User: What is the target, and where does the binder sit on it?

The target sequence: MRRSKRLNDFIRGELIGMYVIVQNHADPTLKGVEGIVTWETKNFLYIKKSNKVIKVPKQGSLLVFKLSDGNYVKVLGDKLINRPEDRLKQV

The starting binder: SLAEERRRIAILMKALEILMDAFGKSGNALAFNLAKELHDLLAEIYNNPYEPVSDAVIDQLYDVRGRLNAEVERAMPQ

Structure prediction before any mutation:
């Protein structure tokens, strides 16, 4: 029996666990940051690099995400500012 | 698939355990309790894969995550 669509939307839209590269950023000290997204909020991604977690504003970022199939997707972080559930509606 | 659902829930639960550890060490009881509440809601869903999940539980998931995320943005330093 299939679980609720709303539950699947809650868990499916998560960036947590994805590998990401900050290809460019309005804050130049963040250019080239890469790692695993350990948490996500409305305005930030929290990216683990080695033993450090880096708080990266979504605004002003050009992000490259590695998909589970090995392909890469470029995304402007400004488009990710909404809550994860709201982003699913835009797809 | 149920297996994919369980995998994604487990990823979220692991991430919440990391947040609980961090907020526990920093003494942020509000954020710790929000992370624990969200974790425990997901654990119930994970452990009961054939039980329906009510809209009330889903609403609670979104509400707790929203409140947790506000604390994460406020409290977590770079």

Advisor: The target is ribonuclease P protein component 1 from Thermoprotei. The site spans an N-terminal stretch carrying Arg3, Arg6, Leu7, Phe10 and Ile11, and strands carrying Trp39, Thr41 and Tyr46. A three-helix minibinder of 78 residues lies across both. All structures and outcomes here come from computation, not experiment.

User: What does N69D do in the binder's third helix?

Advisor: Predicted binding is stronger, and this candidate becomes the template, the design on which further replacements are made. Like asparagine, Asp69 hydrogen-bonds to target Trp39 and rests against Thr41. Nearby, binder Arg65 trades a salt bridge with target Glu85 for a hydrogen bond to the Glu40 backbone, and sits close to target Arg83. A negative charge may suit the space near these two arginines.

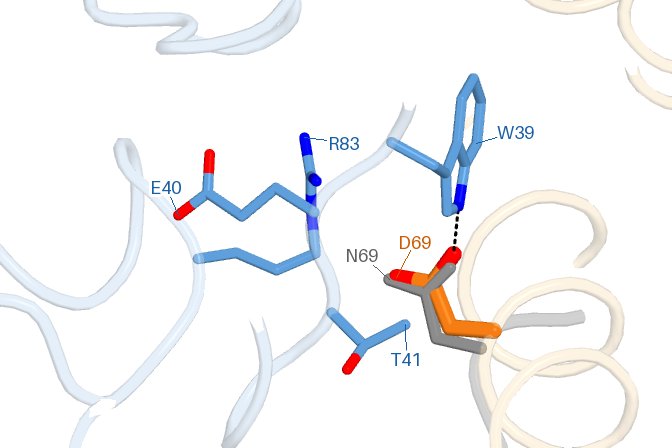
N69D with target Trp39, Glu40, Thr41 and Arg83, showing the old side chain in gray, the new in orange and the target's residues in blue. Dashes in these pictures mark polar contacts in a single prediction; the discussion ignores those that don't recur across predictions.

User: And E73W, one turn along?

Advisor: It ranks far lower, so Glu73 stays. The glutamate hydrogen-bonds to target Thr41, touches Phe44 and makes a backbone hydrogen bond with Lys55. Tryptophan keeps only the Phe44 contact, suggesting that bulk cannot substitute for polar bonding here.

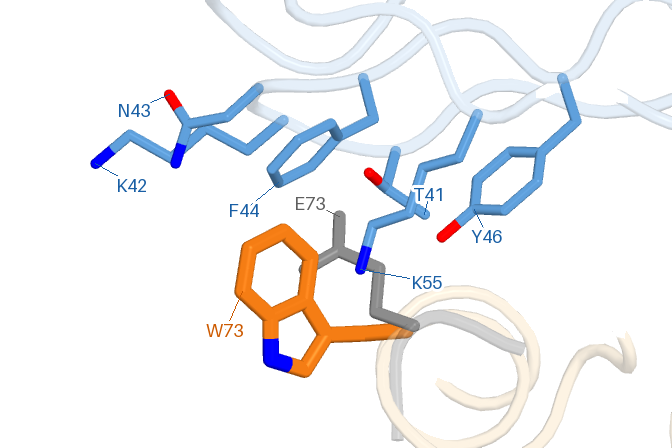
E73W beside target Thr41, Phe44 and Lys55.

User: How about L19Y in the first helix?

Advisor: The prediction is about level, and the template keeps Leu19. Both residues lie against target Trp39. Tyrosine also reaches target Thr38 and hydrogen-bonds to it, but that brings no clear benefit.

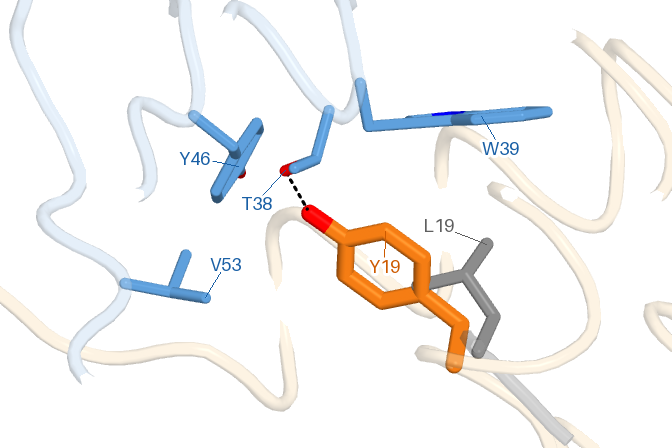
L19Y with target Thr38, Trp39, Tyr46 and Val53.

User: What happens with E5Q and D69N together?

Advisor: The pair comes out behind in the prediction and is dropped. In the first helix, Gln5 replaces a salt bridge to target Arg3 with hydrogen bonds to Arg3 and Asn8, and loses touch with Leu7. Binder Asn69 still bonds to target Trp39 and adds a bond to Glu85. Each replacement removes a negative charge near an arginine, but D69N undoes the earlier gain, so the effect of E5Q is uncertain.

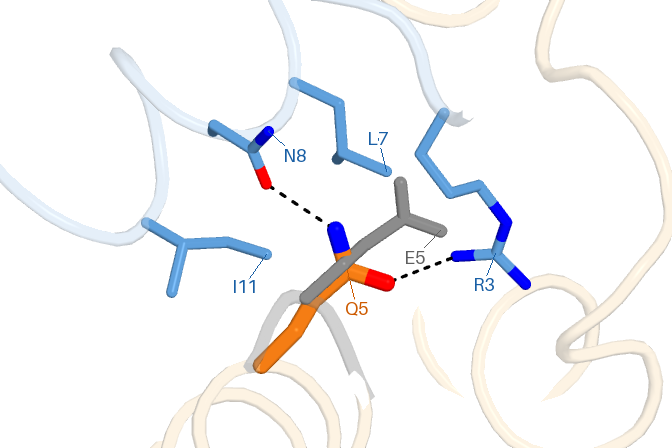
E5Q among target Arg3, Leu7, Asn8 and Ile11.

User: What about E44D with M76W?

Advisor: This candidate ranks far higher, and both replacements enter the template. Just past the third helix, Met76 touches only target Tyr46, whereas Trp76 spreads over Thr38, Tyr46 and Val53. Binder Pro77 also gains contact with target Val53 and Lys55. Position 44, in the second helix, has no consistent contact either way. The broad ring covering the strands is therefore the likelier cause, though it is not tested alone.

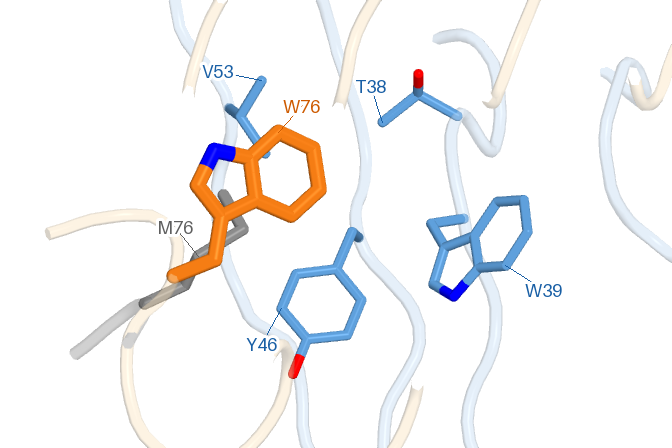
M76W with target Thr38, Trp39, Tyr46 and Val53.

User: How does P49W fare, in the loop after the second helix?

Advisor: Predicted binding is weaker, so Pro49 remains. Tryptophan keeps the backbone hydrogen bond to target Arg3 and leans against that residue. However, Arg3 loses its salt bridge with binder Glu5 and its bonds to the backbones of binder Ile45 and Asn48. Proline may help shape the loop that receives this arginine.

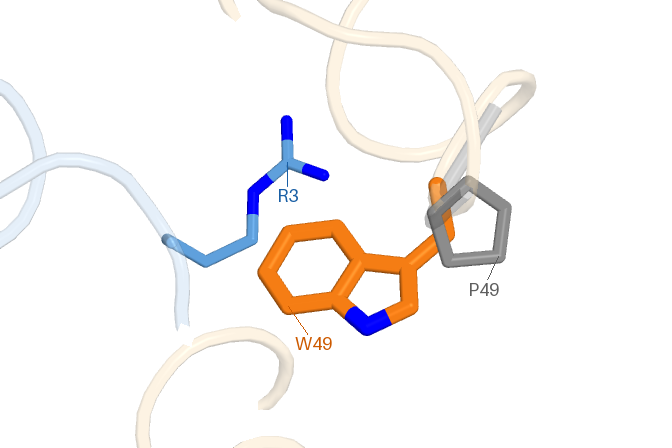
P49W next to target Arg3.

User: And I11F with A15L, both in the first helix?

Advisor: They come out far behind in the prediction, and neither is kept. Binder position 11 still meets target Ile16, and position 15 still meets target Trp39. Elsewhere some contacts form, but binder Leu12 and Arg65 lose target Glu14, and binder Val72 loses Trp39. The larger side chains may crowd the interface, although their effects cannot be separated.

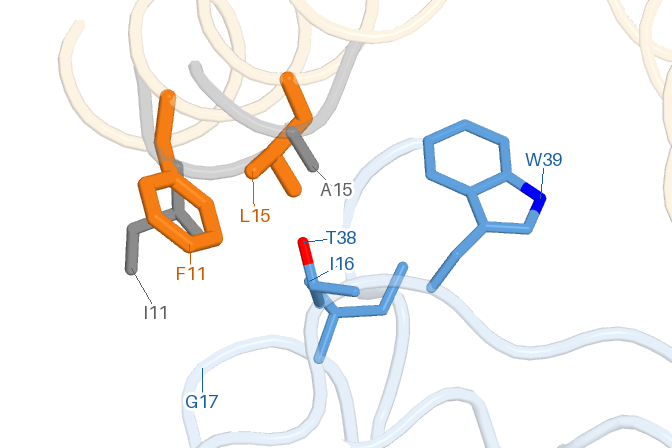
A15L and I11F near target Ile16, Gly17, Thr38 and Trp39.

User: What do L12I and D69L do?

Advisor: Predicted binding is much weaker, and the template stands. In it, Asp69 hydrogen-bonds to target Trp39 and now forms a salt bridge with Arg83. Leucine touches both but can make neither bond, and binder Arg65 loses its bond to the target's Glu40 backbone. In the first helix, Ile12 keeps target Ile11 but loses Glu14. The broken polar network is a plausible cause, though L12I may contribute.

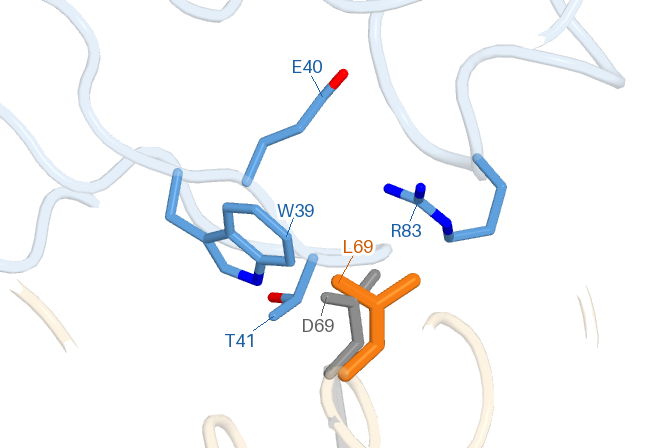
D69L with target Trp39, Glu40, Thr41 and Arg83.

User: How about E5Y plus Y62Q?

Advisor: That candidate ranks lower and is set aside. Binder Tyr5 lies against target Arg3, Leu7 and Ile11 but cannot form glutamate's salt bridge. In the third helix, Gln62 gains a hydrogen bond to target Arg6 while giving up tyrosine's bond to the Phe10 backbone and its contact with Glu85. Either replacement could be responsible.

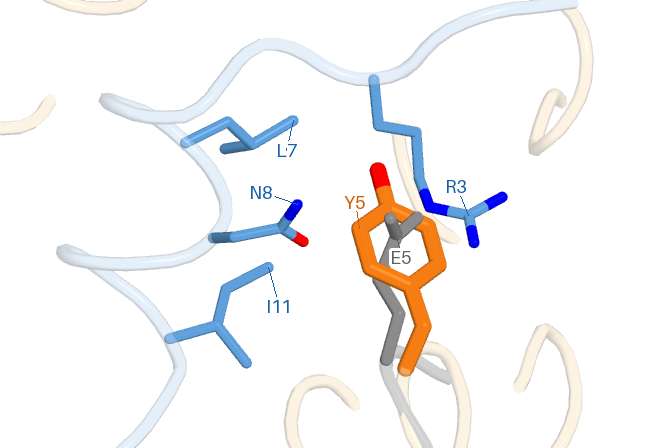
E5Y among target Arg3, Leu7, Asn8 and Ile11.

User: And D59Q with L61D in the third helix?

Advisor: They rank far lower and are not carried forward. Binder Asp59 pairs with target Arg6, and binder Leu61 sits against target Phe10, while neither new residue holds a lasting contact. Losing a salt bridge and putting a charge beside an aromatic patch are both plausible costs.

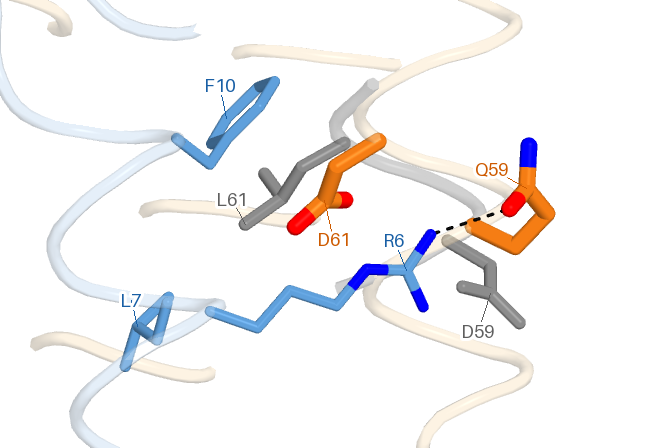
L61D and D59Q with target Arg6, Leu7 and Phe10.

User: What does P77W do near the binder's C-terminus?

Advisor: It comes out behind in the prediction, so Pro77 stays. Proline touches target Tyr46, Val53 and Lys55. Tryptophan keeps Val53 and reaches Thr38 but leaves the other two, so the compact proline seems the closer fit.

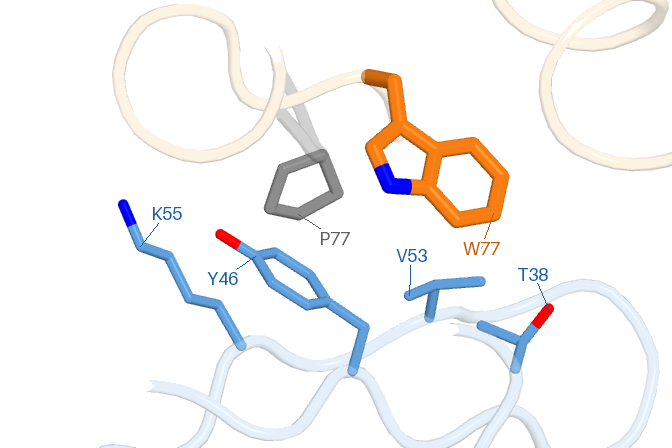
P77W with target Thr38, Tyr46, Val53 and Lys55.

User: What about N48Q?

Advisor: Predicted binding is essentially unchanged, and the template keeps Asn48. This loop position bonds to target Arg3 through its backbone in both designs, which probably explains why a longer side chain matters little.

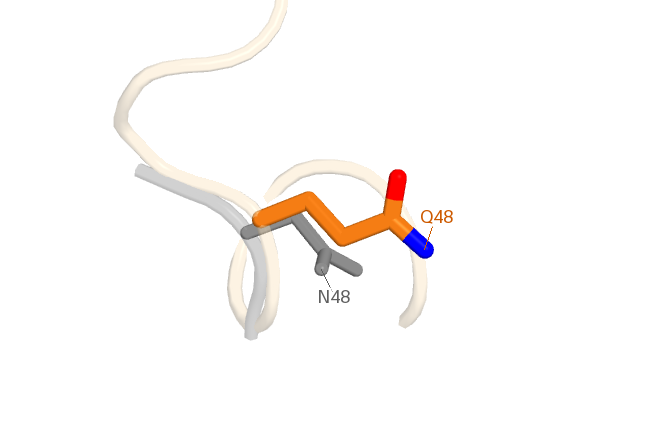
N48Q, with no target residue near enough to be drawn.

User: How do A15G and A22I fare in the first helix?

Advisor: They come out ahead in the prediction and form the new template. Binder Ile22 reaches target Val53, where alanine has no regular partner. Binder Ala15 rests on target Trp39, whereas glycine only grazes it and Thr38. Meanwhile, binder Leu12 gains contact with Trp39, and binder Ile18 with Thr38. Glycine usually destabilizes a helix, but here it may let its neighbors settle closer. Either replacement, or both, could supply the gain.

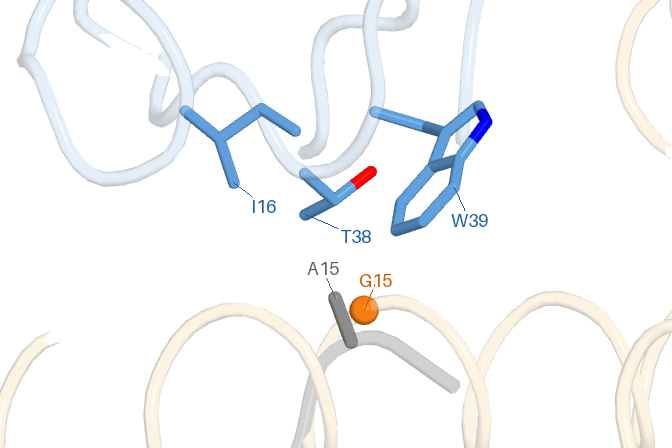
A15G facing target Ile16, Thr38 and Trp39.

User: And G15N with E73I?

Advisor: Predicted binding is weaker, so neither is adopted. Binder Asn15 adds contact with target Ile16 and a hydrogen bond to Thr38. In this template, however, Glu73 has side-chain or backbone hydrogen bonds with target Thr41, Lys42, Asn43 and Lys55, while isoleucine merely touches Thr41. Together with E73W, this points to the lost bonds, although crowding at position 15 is also possible.

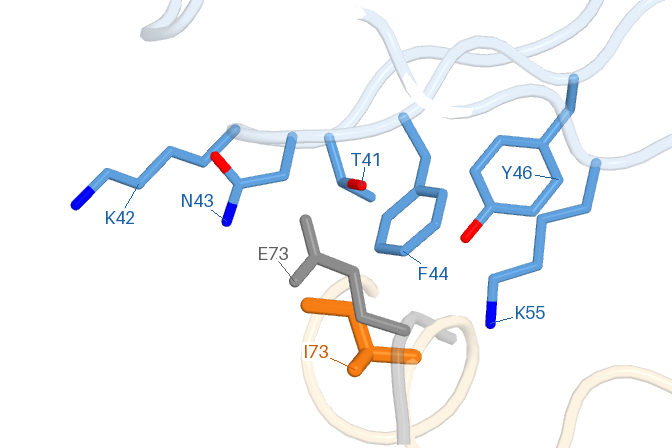
E73I beside target Thr41, Lys42, Asn43, Phe44 and Lys55.

User: What does G66D do in the third helix?

Advisor: It ranks about the same, and Gly66 is retained. Glycine has no stable contact, while aspartate forms a salt bridge with target Arg83. The contacts do not explain why this brings no gain.

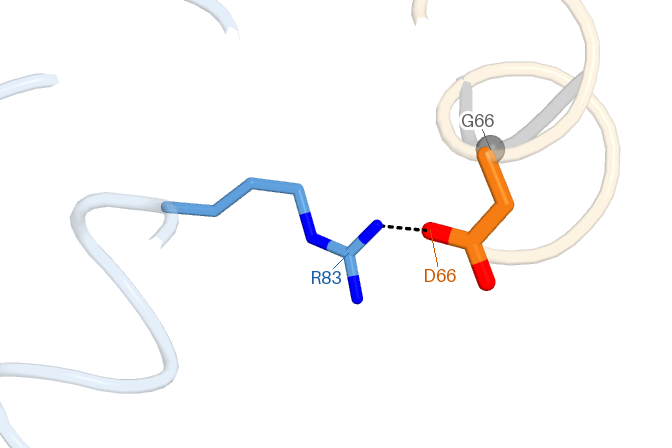
G66D next to target Arg83.

User: How about V72I, in the same helix?

Advisor: It comes out roughly even in the prediction, so Val72 stays. Valine touches target Thr41 and Tyr46, and isoleucine keeps only Tyr46. The position appears to tolerate either branched hydrophobic residue.

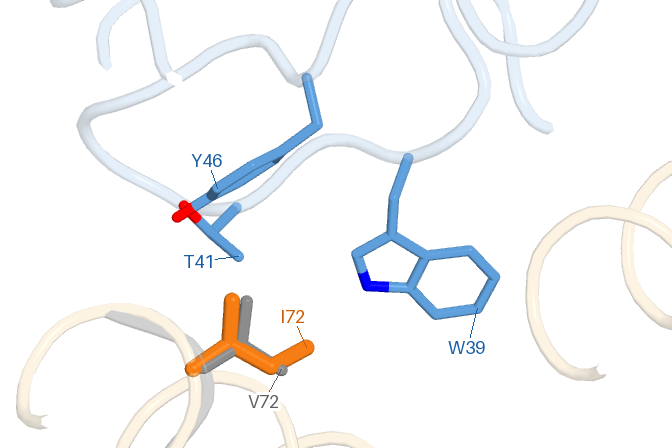
V72I with target Trp39, Thr41 and Tyr46.

User: And R65A with L68V?

Advisor: This candidate ranks lower, leaving the template as it is. From the third helix, Arg65 lies along target Phe10 and Trp39 and bonds to the Glu40 backbone, whereas alanine reaches only Phe10. Binder Val68 still meets Trp39, as leucine does. Losing the arginine's link between the target's helix and strand is the likelier cause, but the smaller valine may contribute.

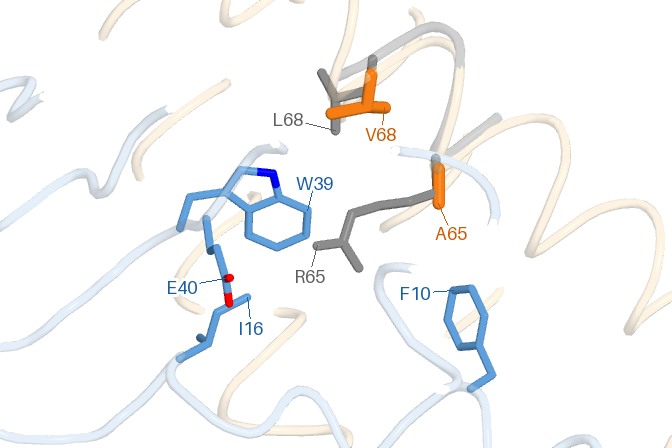
R65A and L68V with target Phe10, Ile16, Trp39 and Glu40.

User: Which design is best overall?

Advisor: The current template, carrying A15G, A22I, E44D, N69D and M76W. It ranks far higher than the start, and its interface is predicted with confidence.

Its sequence: SLAEERRRIAILMKGLEILMDIFGKSGNALAFNLAKELHDLLADIYNNPYEPVSDAVIDQLYDVRGRLDAEVERAWPQ

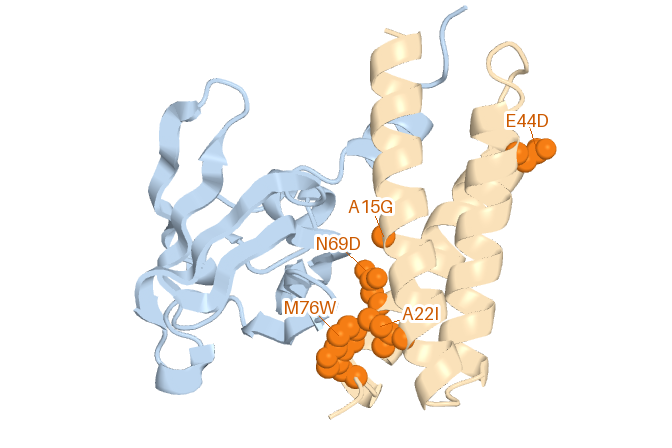
The whole final complex, with the target in pale blue, the binder in pale orange and the side chains that differ from the start as orange spheres.

User: So what does this target want from a binder?

Advisor: The predictions favor a hydrophobic center, with binder Leu12, Leu16, Leu19, Leu38, Leu61, Tyr62 and Leu68 covering target Phe10, Ile11 and Trp39. They also favor extending that cover to target Tyr46 and Val53, using a large aromatic at binder position 76, a branched hydrophobic residue at 22 and proline at 77, while keeping position 15 small.

Around the center, they favor matched polar groups. Binder Glu5, Asp55 and Asp59 face target Arg3 and Arg6, and the backbone of the binder's Pro49 loop also holds Arg3. Binder Arg65, Asp69 and Glu73 bond along the target from Trp39 to Asn43. Single replacements support the choices at 49, 69, 73 and 77, while the others rest on paired replacements or contacts alone.

The predictions argue against hydrophobic residues in place of the acids at 69 and 73, tryptophan in place of the prolines at 49 and 77, added bulk at 11 and 15 together, and probably a charge at 61. An extra hydrogen bond or salt bridge, as at 19 or 66, does not by itself strengthen predicted binding.